Substitutions in an antibody Fv against an Ig-like domain-containing protein from Blautia

Target, Ig-like domain-containing protein (Blautia): MYRCIVTDINGDVLTSESCLISYPVSFAITAQPESKIEAEDGDTITLKVEASGSGLTYQWQYSVDGGKNWNNMSSAMGKKNSFSTIMNSIFNGRLYCCIVTDASGETLISETCKIGYSVNAENALAS

Starting antibody Fv, VH and VL, each numbered sequentially: VH: EVKLVESGGGLVKPGGSLKLSCTASGITLSDYGMSWVRQIPEKRLEWVASINELGTRYYPDSVKGRFTISRDNVRNILYLQMSSLRSEDTALYYCARLGDDDYWGQGTLVTVSS VL: DIVMTQAAFSNPVTLGTSASISCRSTKSLSEFNLEDLLYWYLQKPGQSPQLLIYQLDKRASGVPDRFSSSGSGTDFTLRISRVEAEDVGVYYCAQILPSNSTFGGGTKLEIK

Predicted starting complex, target first:
Amino acid sequence: MYRCIVTDINGDVLTSESCLISYPVSFAITAQPESKIEAEDGDTITLKVEASGSGLTYQWQYSVDGGKNWNNMSSAMGKKNSFSTIMNSIFNGRLYCCIVTDASGETLISETCKIGYSVNAENALAS
Amino acid sequence: EVKLVESGGGLVKPGGSLKLSCTASGITLSDYGMSWVRQIPEKRLEWVASINELGTRYYPDSVKGRFTISRDNVRNILYLQMSSLRSEDTALYYCARLGDDDYWGQGTLVTVSS
Amino acid sequence: DIVMTQAAFSNPVTLGTSASISCRSTKSLSEFNLEDLLYWYLQKPGQSPQLLIYQLDKRASGVPDRFSSSGSGTDFTLRISRVEAEDVGVYYCAQILPSNSTFGGGTKLEIK
């Protein structure tokens, strides 16, 4: 916060209205989601992105075709920087990313997170 | 084109056993969670078994201990082994993939009657 | 356990008008993003069920845009604008989970 002080030749002091000078916050993704989440049915899984900037909004997207087409998550949780869900076969093989938008309408897209079941010895022996 | 074809339904007495089969083409069953869903005509749908990609199996309390879902990955066939059958198990039994992209068979009728 | 409740019949509608079908869960689906595991199925007379809406409000392949779905928490609605004769059938909402998938009792769409 800054103000200007002006002193005239008679010693009279005038003080300007204060102005607020703030450090600008750069628009960036500061933490990417996990590149891979492995879980079992019924486990809670959490996807998270962290970003810096002003007036940030979030939209999580998912792909069921290896990243060719992307769908918005419809629920309110898909519009937050983080959401949790219950693992099931619907999520197996999905990719997720998050679109982050700042107050100016500029966008950044996070790295992708792939959801899958944990590999086990039984599956490895079958291959 | 994905096709699921159920078979093995029929008339059985209470306390009896029956094994349903679901032959799949156009889809590899082991890549997906698969389910059995039953329905009395014009009544509610009831899920009765699921098996996930890892082979983990799930059942509601109404059939737990009496029904077993299984999968033959080589022949691409889903099974439902039913035992200790009751009159309330009478229904049309569907083989289904549930989820974002669904597939259902035509159903096979199981009638449990004296 | 989550129970999905539906009225057995819709209010009868005239062809070309709008219909709404309600689904209510006994537990809020807002936790753990369970709203995105809400599904709608249509079973036409003599047919197997078919997916209509997935992941709360996404239309399945081939489903016309006159079908829409919305809701949150415990209250969910399927809306059909410009009802056609081919829309006759029973509409089921469902919660799809690997350990306990549940279907509503179904709502039969009636046309005047």
């Amino acid at each position: 916060m800054y103000r200007c002080i002006v002193t005239d030749i008679n010693g009279d002091v005038l003080t300007s209205e204060s102005c607020l000078i703030s450090y600008p916050v750069s628009f960036a993704i500061t933490a990417q989601p996990e590149s891979k989440i492995e879980a079992e049915d019924g486990d809670t899984i959490t996807l998270k992105v962290e970003a810096s900037g002003s007036g940030l909004t979030y939209q999580w997207q998912y792909s069921v075709d290896g990243g060719k087409n992307w769908n918005n998550m419809s629920s309110a949780m898909g519009k937050k920087n983080s959401f949790s869900t219950i693992m099931n076969s619907i999520f197996n093989g999905r990719l997720y990313c998050c679109i982050v938008t700042d107050a100016s309408g500029e966008t950044l897209i996070s790295e992708t997170c792939k959801i899958g079941y944990s590999v086990n010895a039984e599956n490895a022996l079958a291959s | 084109e994905v096709k699921l074809v159920e078979s093995g339904g029929g008339l059985v007495k209470p306390g009896g056993s029956l094994k349903l089969s679901c032959t799949a083409s156009g889809i590899t069953l082991s890549d997906y969670g698969m389910s059995w869903v039953r329905q009395i005509p014009e009544k509610r749908l009831e899920w009765v078994a699921s098996i996930n990609e890892l082979g983990t199996r799930y059942y509601p309390d109404s059939v737990k201990g009496r029904f077993t879902i299984s999968r033959d990955n080589v022949r691409n066939i889903l099974y439902l082994q039913m035992s200790s059958l009751r009159s309330e198990d009478t229904a049309l039994y569907y083989c289904a993939r549930l989820g974002d992209d669904d597939y259902w068979g035509q159903g096979t009728l199981v009638t449990v009657s004296s | 356990d989550i129970v999905m409740t539906q009225a057995a019949f819709s209010n009868p509608v005239t062809l070309g008008t709008s219909a709404s079908i309600s689904c209510r869960s006994t537990k809020s689906l807002s936790e753990f993003n369970l709203e995105d595991l809400l599904y709608w199925y249509l079973q036409k007379p003599g047919q197997s069920p078919q997916l209509l809406i997935y992941q709360l409000d996404k239309r399945a392949s081939g489903v016309p845009d006159r079908f829409s779905s919305s809701g949150s928490g415990t209250d969910f609605t399927l809306r059909i604008s410009r009802v056609e004769a081919e829309d006759v059938g029973v509409y089921y909402c469902a919660q799809i989970l690997p350990s306990n998938s549940t279907f509503g009792g179904g709502t039969k769409l009636e046309i005047k």

Both the structures and the binding outcomes reported here are computed from modelled complexes of target and binder; none is measured.

The first variant carries VL Pro98Lys, in the third light-chain loop. It ranks far lower than the starting design, which remains the incumbent. Pro98 rests against target Asp41 and Asn88, whereas the model cannot place the lysine variant with confidence, so no new contacts can be read. Attraction to Asp41 might have been expected from the positive charge. One possible reason for the result is that the longer side chain does not fit where the compact proline did.

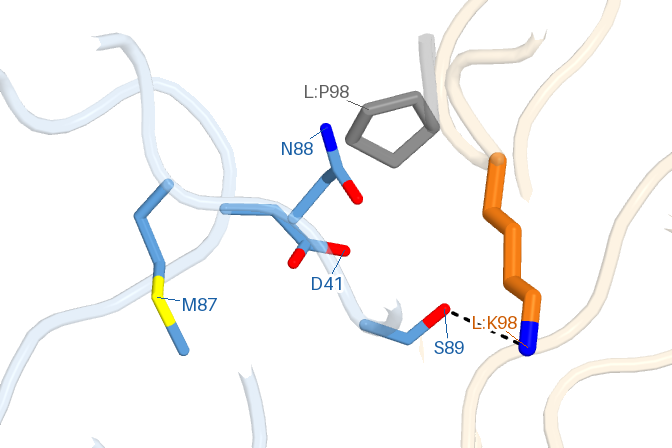
Close-up of VL Pro98Lys, with the old side chain in gray, the new one in orange and target residues Asp41, Met87, Asn88 and Ser89 in blue. Only one of the repeated predictions is pictured each time, with dashes for its possible hydrogen bonds; some don't hold up in repeat predictions, and the text doesn't count them.

VL Asp36Trp, in the first light-chain loop, is predicted to be very harmful, and the starting design is kept. Asp36 hydrogen-bonds to both the side chain and the backbone of target Ser75. With tryptophan the modelled placement is unreliable. The likely cost is that a large aromatic side chain cannot replace the polar bonds aspartate makes to this serine.

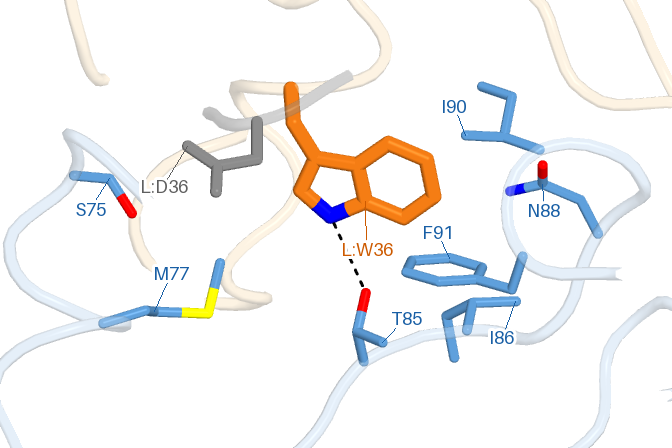
Close-up of VL Asp36Trp with target residues Ser75, Met77, Thr85, Ile86, Asn88, Ile90 and Phe91.

The next variant makes one substitution in the second light-chain loop, VL Leu56Phe. It is inferior by the score, though less drastically than the two before it, and the starting design stays the incumbent. Leu56 only grazes target Ser74 and Ser75, and Phe56 grazes Ser74 alone. Elsewhere, VH Leu54 gains a contact with target Ala121. A plausible reading is that a bulkier aromatic ring finds little to hold beside small, polar serines.

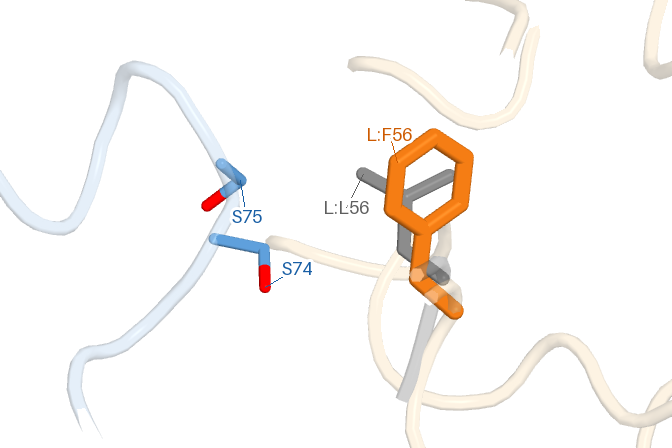
Close-up of VL Leu56Phe with target residues Ser74 and Ser75.

Two VL substitutions come together next, Phe32Leu and Pro98Ala. The pair ranks far higher than the starting design and becomes the incumbent. Phe32 had lain against target Thr44 and Ile86, with its backbone hydrogen-bonded to Thr85; Leu32 keeps only a slight touch on Ile86. Ala98 still meets Asp41 and Asn88, as proline did. Around them, VL Asn33 gives up its hydrogen bonds to Ser75 and Ser84 but now lies against Ser84, VL Leu34 reaches Ile86, VL Asp36 reaches Met77, and VL Tyr39 loses its packing on Ile90. These exchanges do not account for so large a gain, and neither substitution can be credited alone.

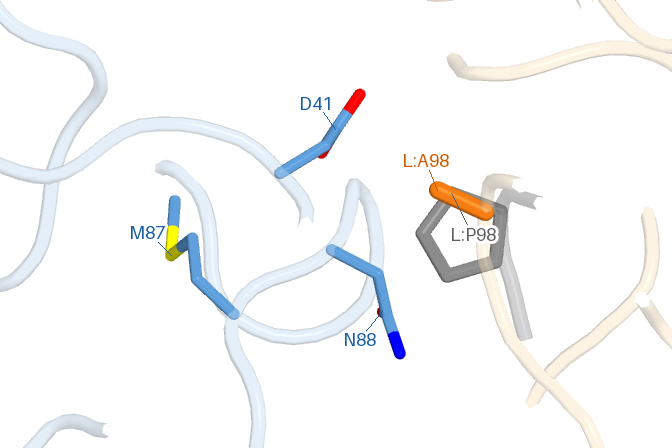
Close-up of VL Pro98Ala with target residues Asp41, Met87 and Asn88.

On this new incumbent, VH Gly33Leu is combined with VL Ile96Trp. The double variant is predicted to be very harmful and is dropped. Both new side chains do gain contact: Leu33 with target Ser89, and Trp96 with Asn88 and Ile90. But VH Asn52 loses its packing on Tyr117, VH Glu53 its packing on Ser89, and VL Gln55 its hydrogen bond to Tyr62. The added bulk may disturb these neighbours, though the pair does not show which substitution is responsible.

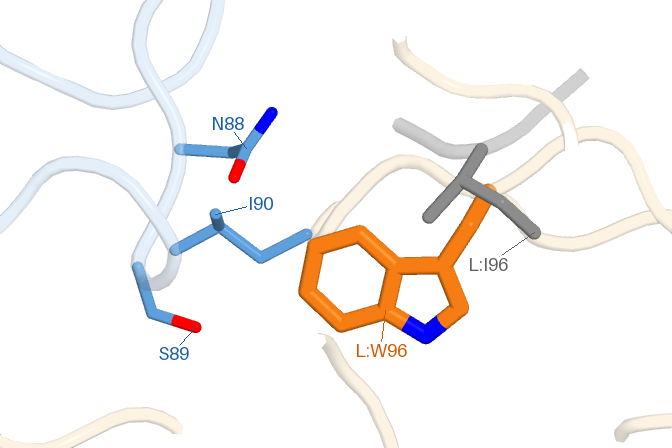
Close-up of VL Ile96Trp with target residues Asn88, Ser89 and Ile90.

VH Leu54Met and VL Asp36Lys are tried together, and the variant ranks far lower; the incumbent is unchanged. In the incumbent, Leu54 sits in the second heavy-chain loop against target Tyr117, while Asp36 packs against Met77 and hydrogen-bonds to Thr85. The variant has no dependable modelled placement. Lysine puts a positive charge beside nonpolar Met77, a probable disadvantage, but the share owed to methionine is unknown.

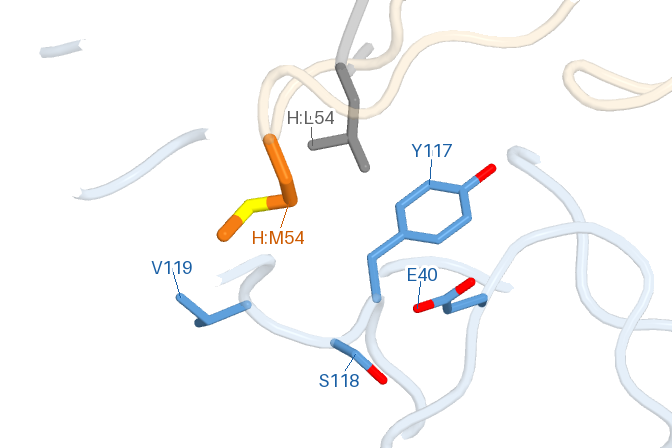
Close-up of VH Leu54Met with target residues Glu40, Tyr117, Ser118 and Val119.

Two VH substitutions, Gly33Leu and Leu54Asp, make up the following variant, which is far inferior by the score and leaves the incumbent in place. Gly33 makes only marginal contact with target Ser89, and Leu54 leans on Tyr117. Neither replacement is positioned reliably. Aspartate gives up nonpolar contact with the aromatic Tyr117, which may be part of the problem; the contribution of Leu33 cannot be separated from it.

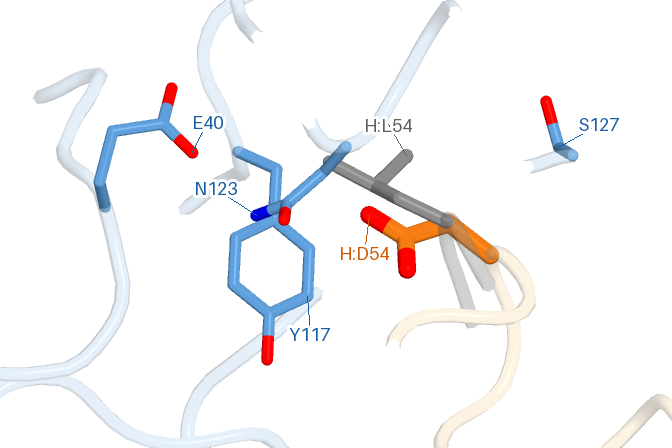
Close-up of VH Leu54Asp with target residues Glu40, Tyr117, Asn123 and Ser127.

VH Leu54Lys with VL Leu37Trp is also predicted to be strongly harmful, so the incumbent carries on. Leu54 packs against target Tyr117 and Leu37, in the first light-chain loop, against Phe91. Once both are replaced, the model gives no trustworthy arrangement. Tryptophan is much larger than leucine and may be too big for the space near Phe91, while lysine trades a nonpolar side chain for a charged one. The two effects remain entangled.

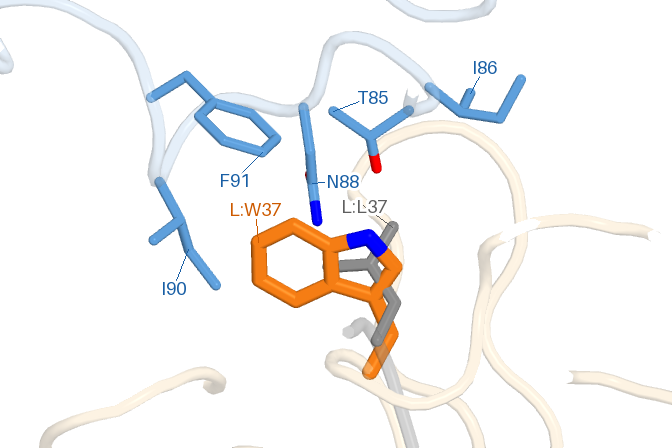
Close-up of VL Leu37Trp with target residues Thr85, Ile86, Asn88, Ile90 and Phe91.

VH Asn52Asp and VL Leu97Phe are then introduced together; the result ranks far lower, and the incumbent stands. Asn52 hydrogen-bonds to target Asp41 and packs on Tyr117, while Leu97 lies against Ile86. The variant's own contacts are too uncertain to interpret. Placing a second negative charge next to Asp41 would be expected to cause repulsion, but Leu97Phe may contribute as well.

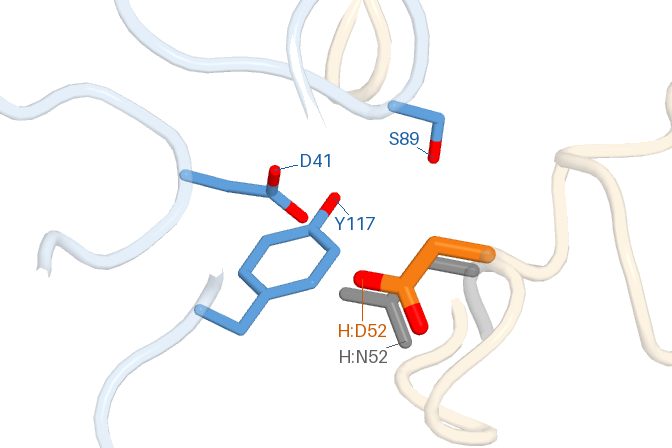
Close-up of VH Asn52Asp, the variant laid onto the earlier design's pose, with target residues Asp41, Ser89 and Tyr117.

A single, conservative change follows: VL Leu37Ile. Despite its modesty, it is predicted to be very harmful, and leucine is retained. Ile37 keeps the packing on target Phe91, and VL Ile96 even gains contact with Ile90. The one listed loss is the hydrogen bond from VL Gln55 to Tyr62. The two side chains match in size and polarity, so the contacts leave most of this large drop unexplained.

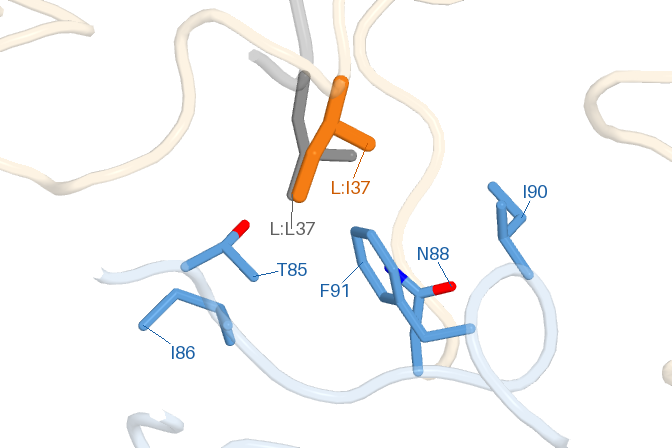
Close-up of VL Leu37Ile with target residues Thr85, Ile86, Asn88, Ile90 and Phe91.

VL Tyr39His and VL Leu97Phe together give a variant that ranks far below the incumbent, which is kept. Tyr39 has only a glancing contact with target Ile90, so it has little to lose there; Leu97 packs against Ile86. Neither new side chain is confidently placed. The larger phenylalanine may crowd the Ile86 region, but the pairing leaves histidine's effect open.

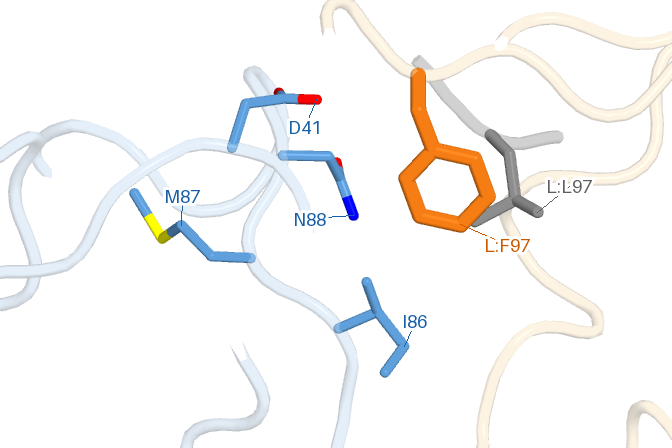
Close-up of VL Leu97Phe with target residues Asp41, Ile86, Met87 and Asn88.

VH Gly99Phe, alone in the third heavy-chain loop, is far inferior by the score, and the incumbent holds. Gly99 scarcely meets target Ile90, whereas Phe99 packs against both Asn88 and Ile90 and VH Asp100 also comes to lie on Ile90. In exchange, VH Glu53 loses its hydrogen bond to Asn92, VL Gln55 its bond to Tyr62, and VL Ala98 its contact with Asn88. Phenylalanine's size probably pushes the surrounding contacts out of place, so more local packing does not mean a better prediction.

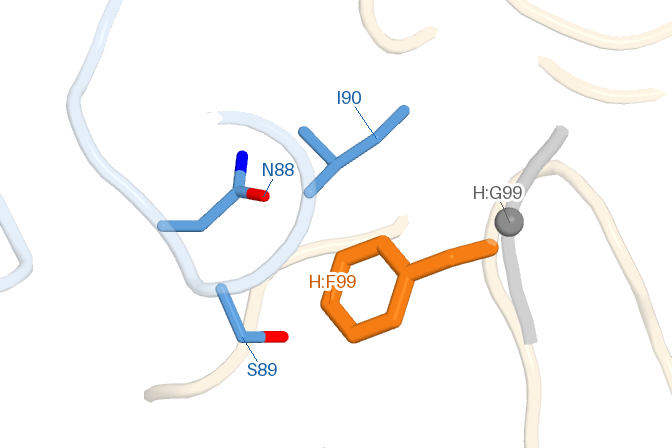
Close-up of VH Gly99Phe with target residues Asn88, Ser89 and Ile90.

VL Tyr39Ser is paired with VL Ala98Pro, which restores the starting residue at position 98. The combination is predicted to be harmless, ranking level with the incumbent, and is not carried forward. Ser39 has no lasting contact with the target, and Pro98 keeps Asn88 but not Asp41. Meanwhile, VL Leu56 packs on Met77 and VL Lys58 hydrogen-bonds to Tyr62. These gains may offset the losses, although opposing effects of the two substitutions could also cancel.

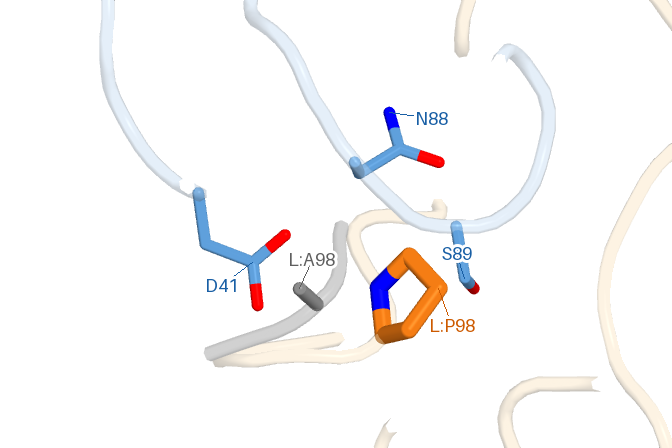
Close-up of VL Ala98Pro with target residues Asp41, Asn88 and Ser89.

VH Leu54Met returns, now with VH Gly99Asp, and the variant ranks far lower; the incumbent stays. Met54 keeps target Tyr117 and adds Asn123, while Asp99 and VH Asp100 both lie against Ile90. VL Leu37 gains Asn88 and VL Gln55 gains Ile90. Lost are VH Glu53's packing on Ser89, VL Gln55's hydrogen bond to Tyr62 and VL Ala98's contact with Asn88. A charged aspartate is a poor match for nonpolar Ile90, a likely but unisolated cause.

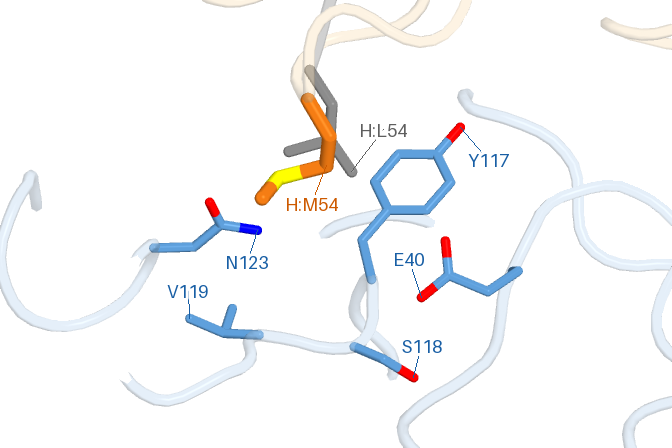
Close-up of VH Leu54Met with target residues Glu40, Tyr117, Ser118, Val119 and Asn123.

VL Asp36Leu changes one residue in the first light-chain loop. It is predicted to be helpful, ranking plainly higher, and replaces the incumbent. Asp36 had packed on target Met77 and hydrogen-bonded to Thr85; Leu36 instead packs against Met73, Met77, Phe83 and Thr85. Nearby, VL Gln55 gains hydrogen bonds with Ser74 through both its backbone and its side chain, and the side chain of VL Asp57 bonds to the backbone of Ser75. VL Ala98 loses Asn88. A nonpolar side chain of moderate size appears to suit this largely nonpolar patch.

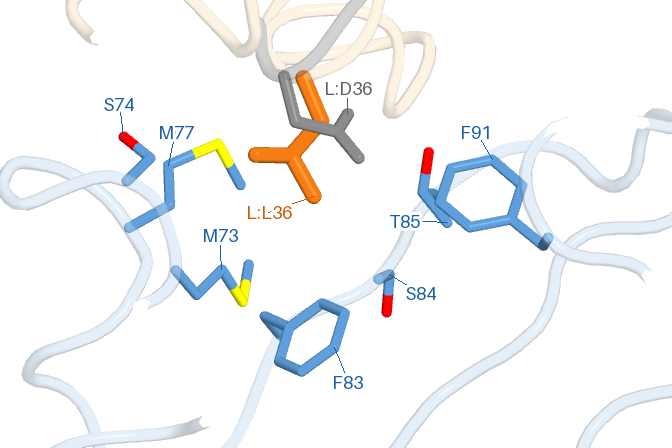
Close-up of VL Asp36Leu with target residues Met73, Ser74, Met77, Phe83, Ser84, Thr85 and Phe91.

The best design overall therefore carries VL Phe32Leu, Asp36Leu and Pro98Ala, with VH unchanged, and is predicted to be far superior to the start: VH: EVKLVESGGGLVKPGGSLKLSCTASGITLSDYGMSWVRQIPEKRLEWVASINELGTRYYPDSVKGRFTISRDNVRNILYLQMSSLRSEDTALYYCARLGDDDYWGQGTLVTVSS VL: DIVMTQAAFSNPVTLGTSASISCRSTKSLSELNLELLLYWYLQKPGQSPQLLIYQLDKRASGVPDRFSSSGSGTDFTLRISRVEAEDVGVYYCAQILASNSTFGGGTKLEIK

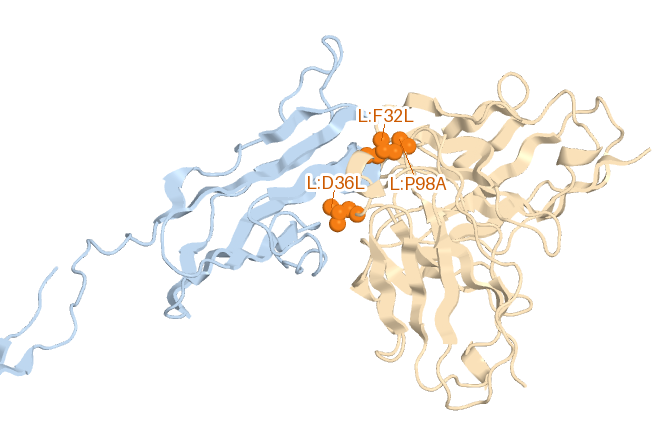
The whole final complex, with the target in pale blue, the binder in pale orange and the side chains that differ from the start as orange spheres.

For this target, the predictions favor a light chain that presents moderate nonpolar side chains to the strands and the short helix. Leucine at VL 36 suits Met73, Met77 and Phe83; tryptophan ranks far lower there, though in the starting design, and lysine does so only alongside another change. VL Leu37, facing Phe91, is best left alone, since even isoleucine is costly. Leucine at 32 and alanine at 98 are favored as a pair, but proline at 98 is tolerated alongside Tyr39Ser, so alanine's own value is unsettled. Lysine at 98 is to be avoided.

On the heavy chain, Asn52 and Tyr58 hydrogen-bond to Asp41, Glu53 bonds to Asn92, and Asp100 forms a salt bridge with Arg94. These polar and charged partners look worth keeping, though only Asn52 was varied, and never alone. Leu54 offers Tyr117 a nonpolar surface, and every variant that replaces it ranks far lower, always with a second substitution. Gly99 should stay small: phenylalanine alone is very harmful. Bulk at VH 33 or VL 96 and 97 is suspect but unproven, because those substitutions were only tested in pairs. Above all, an added contact is no guarantee of a better predicted binder when it comes at the expense of its neighbours.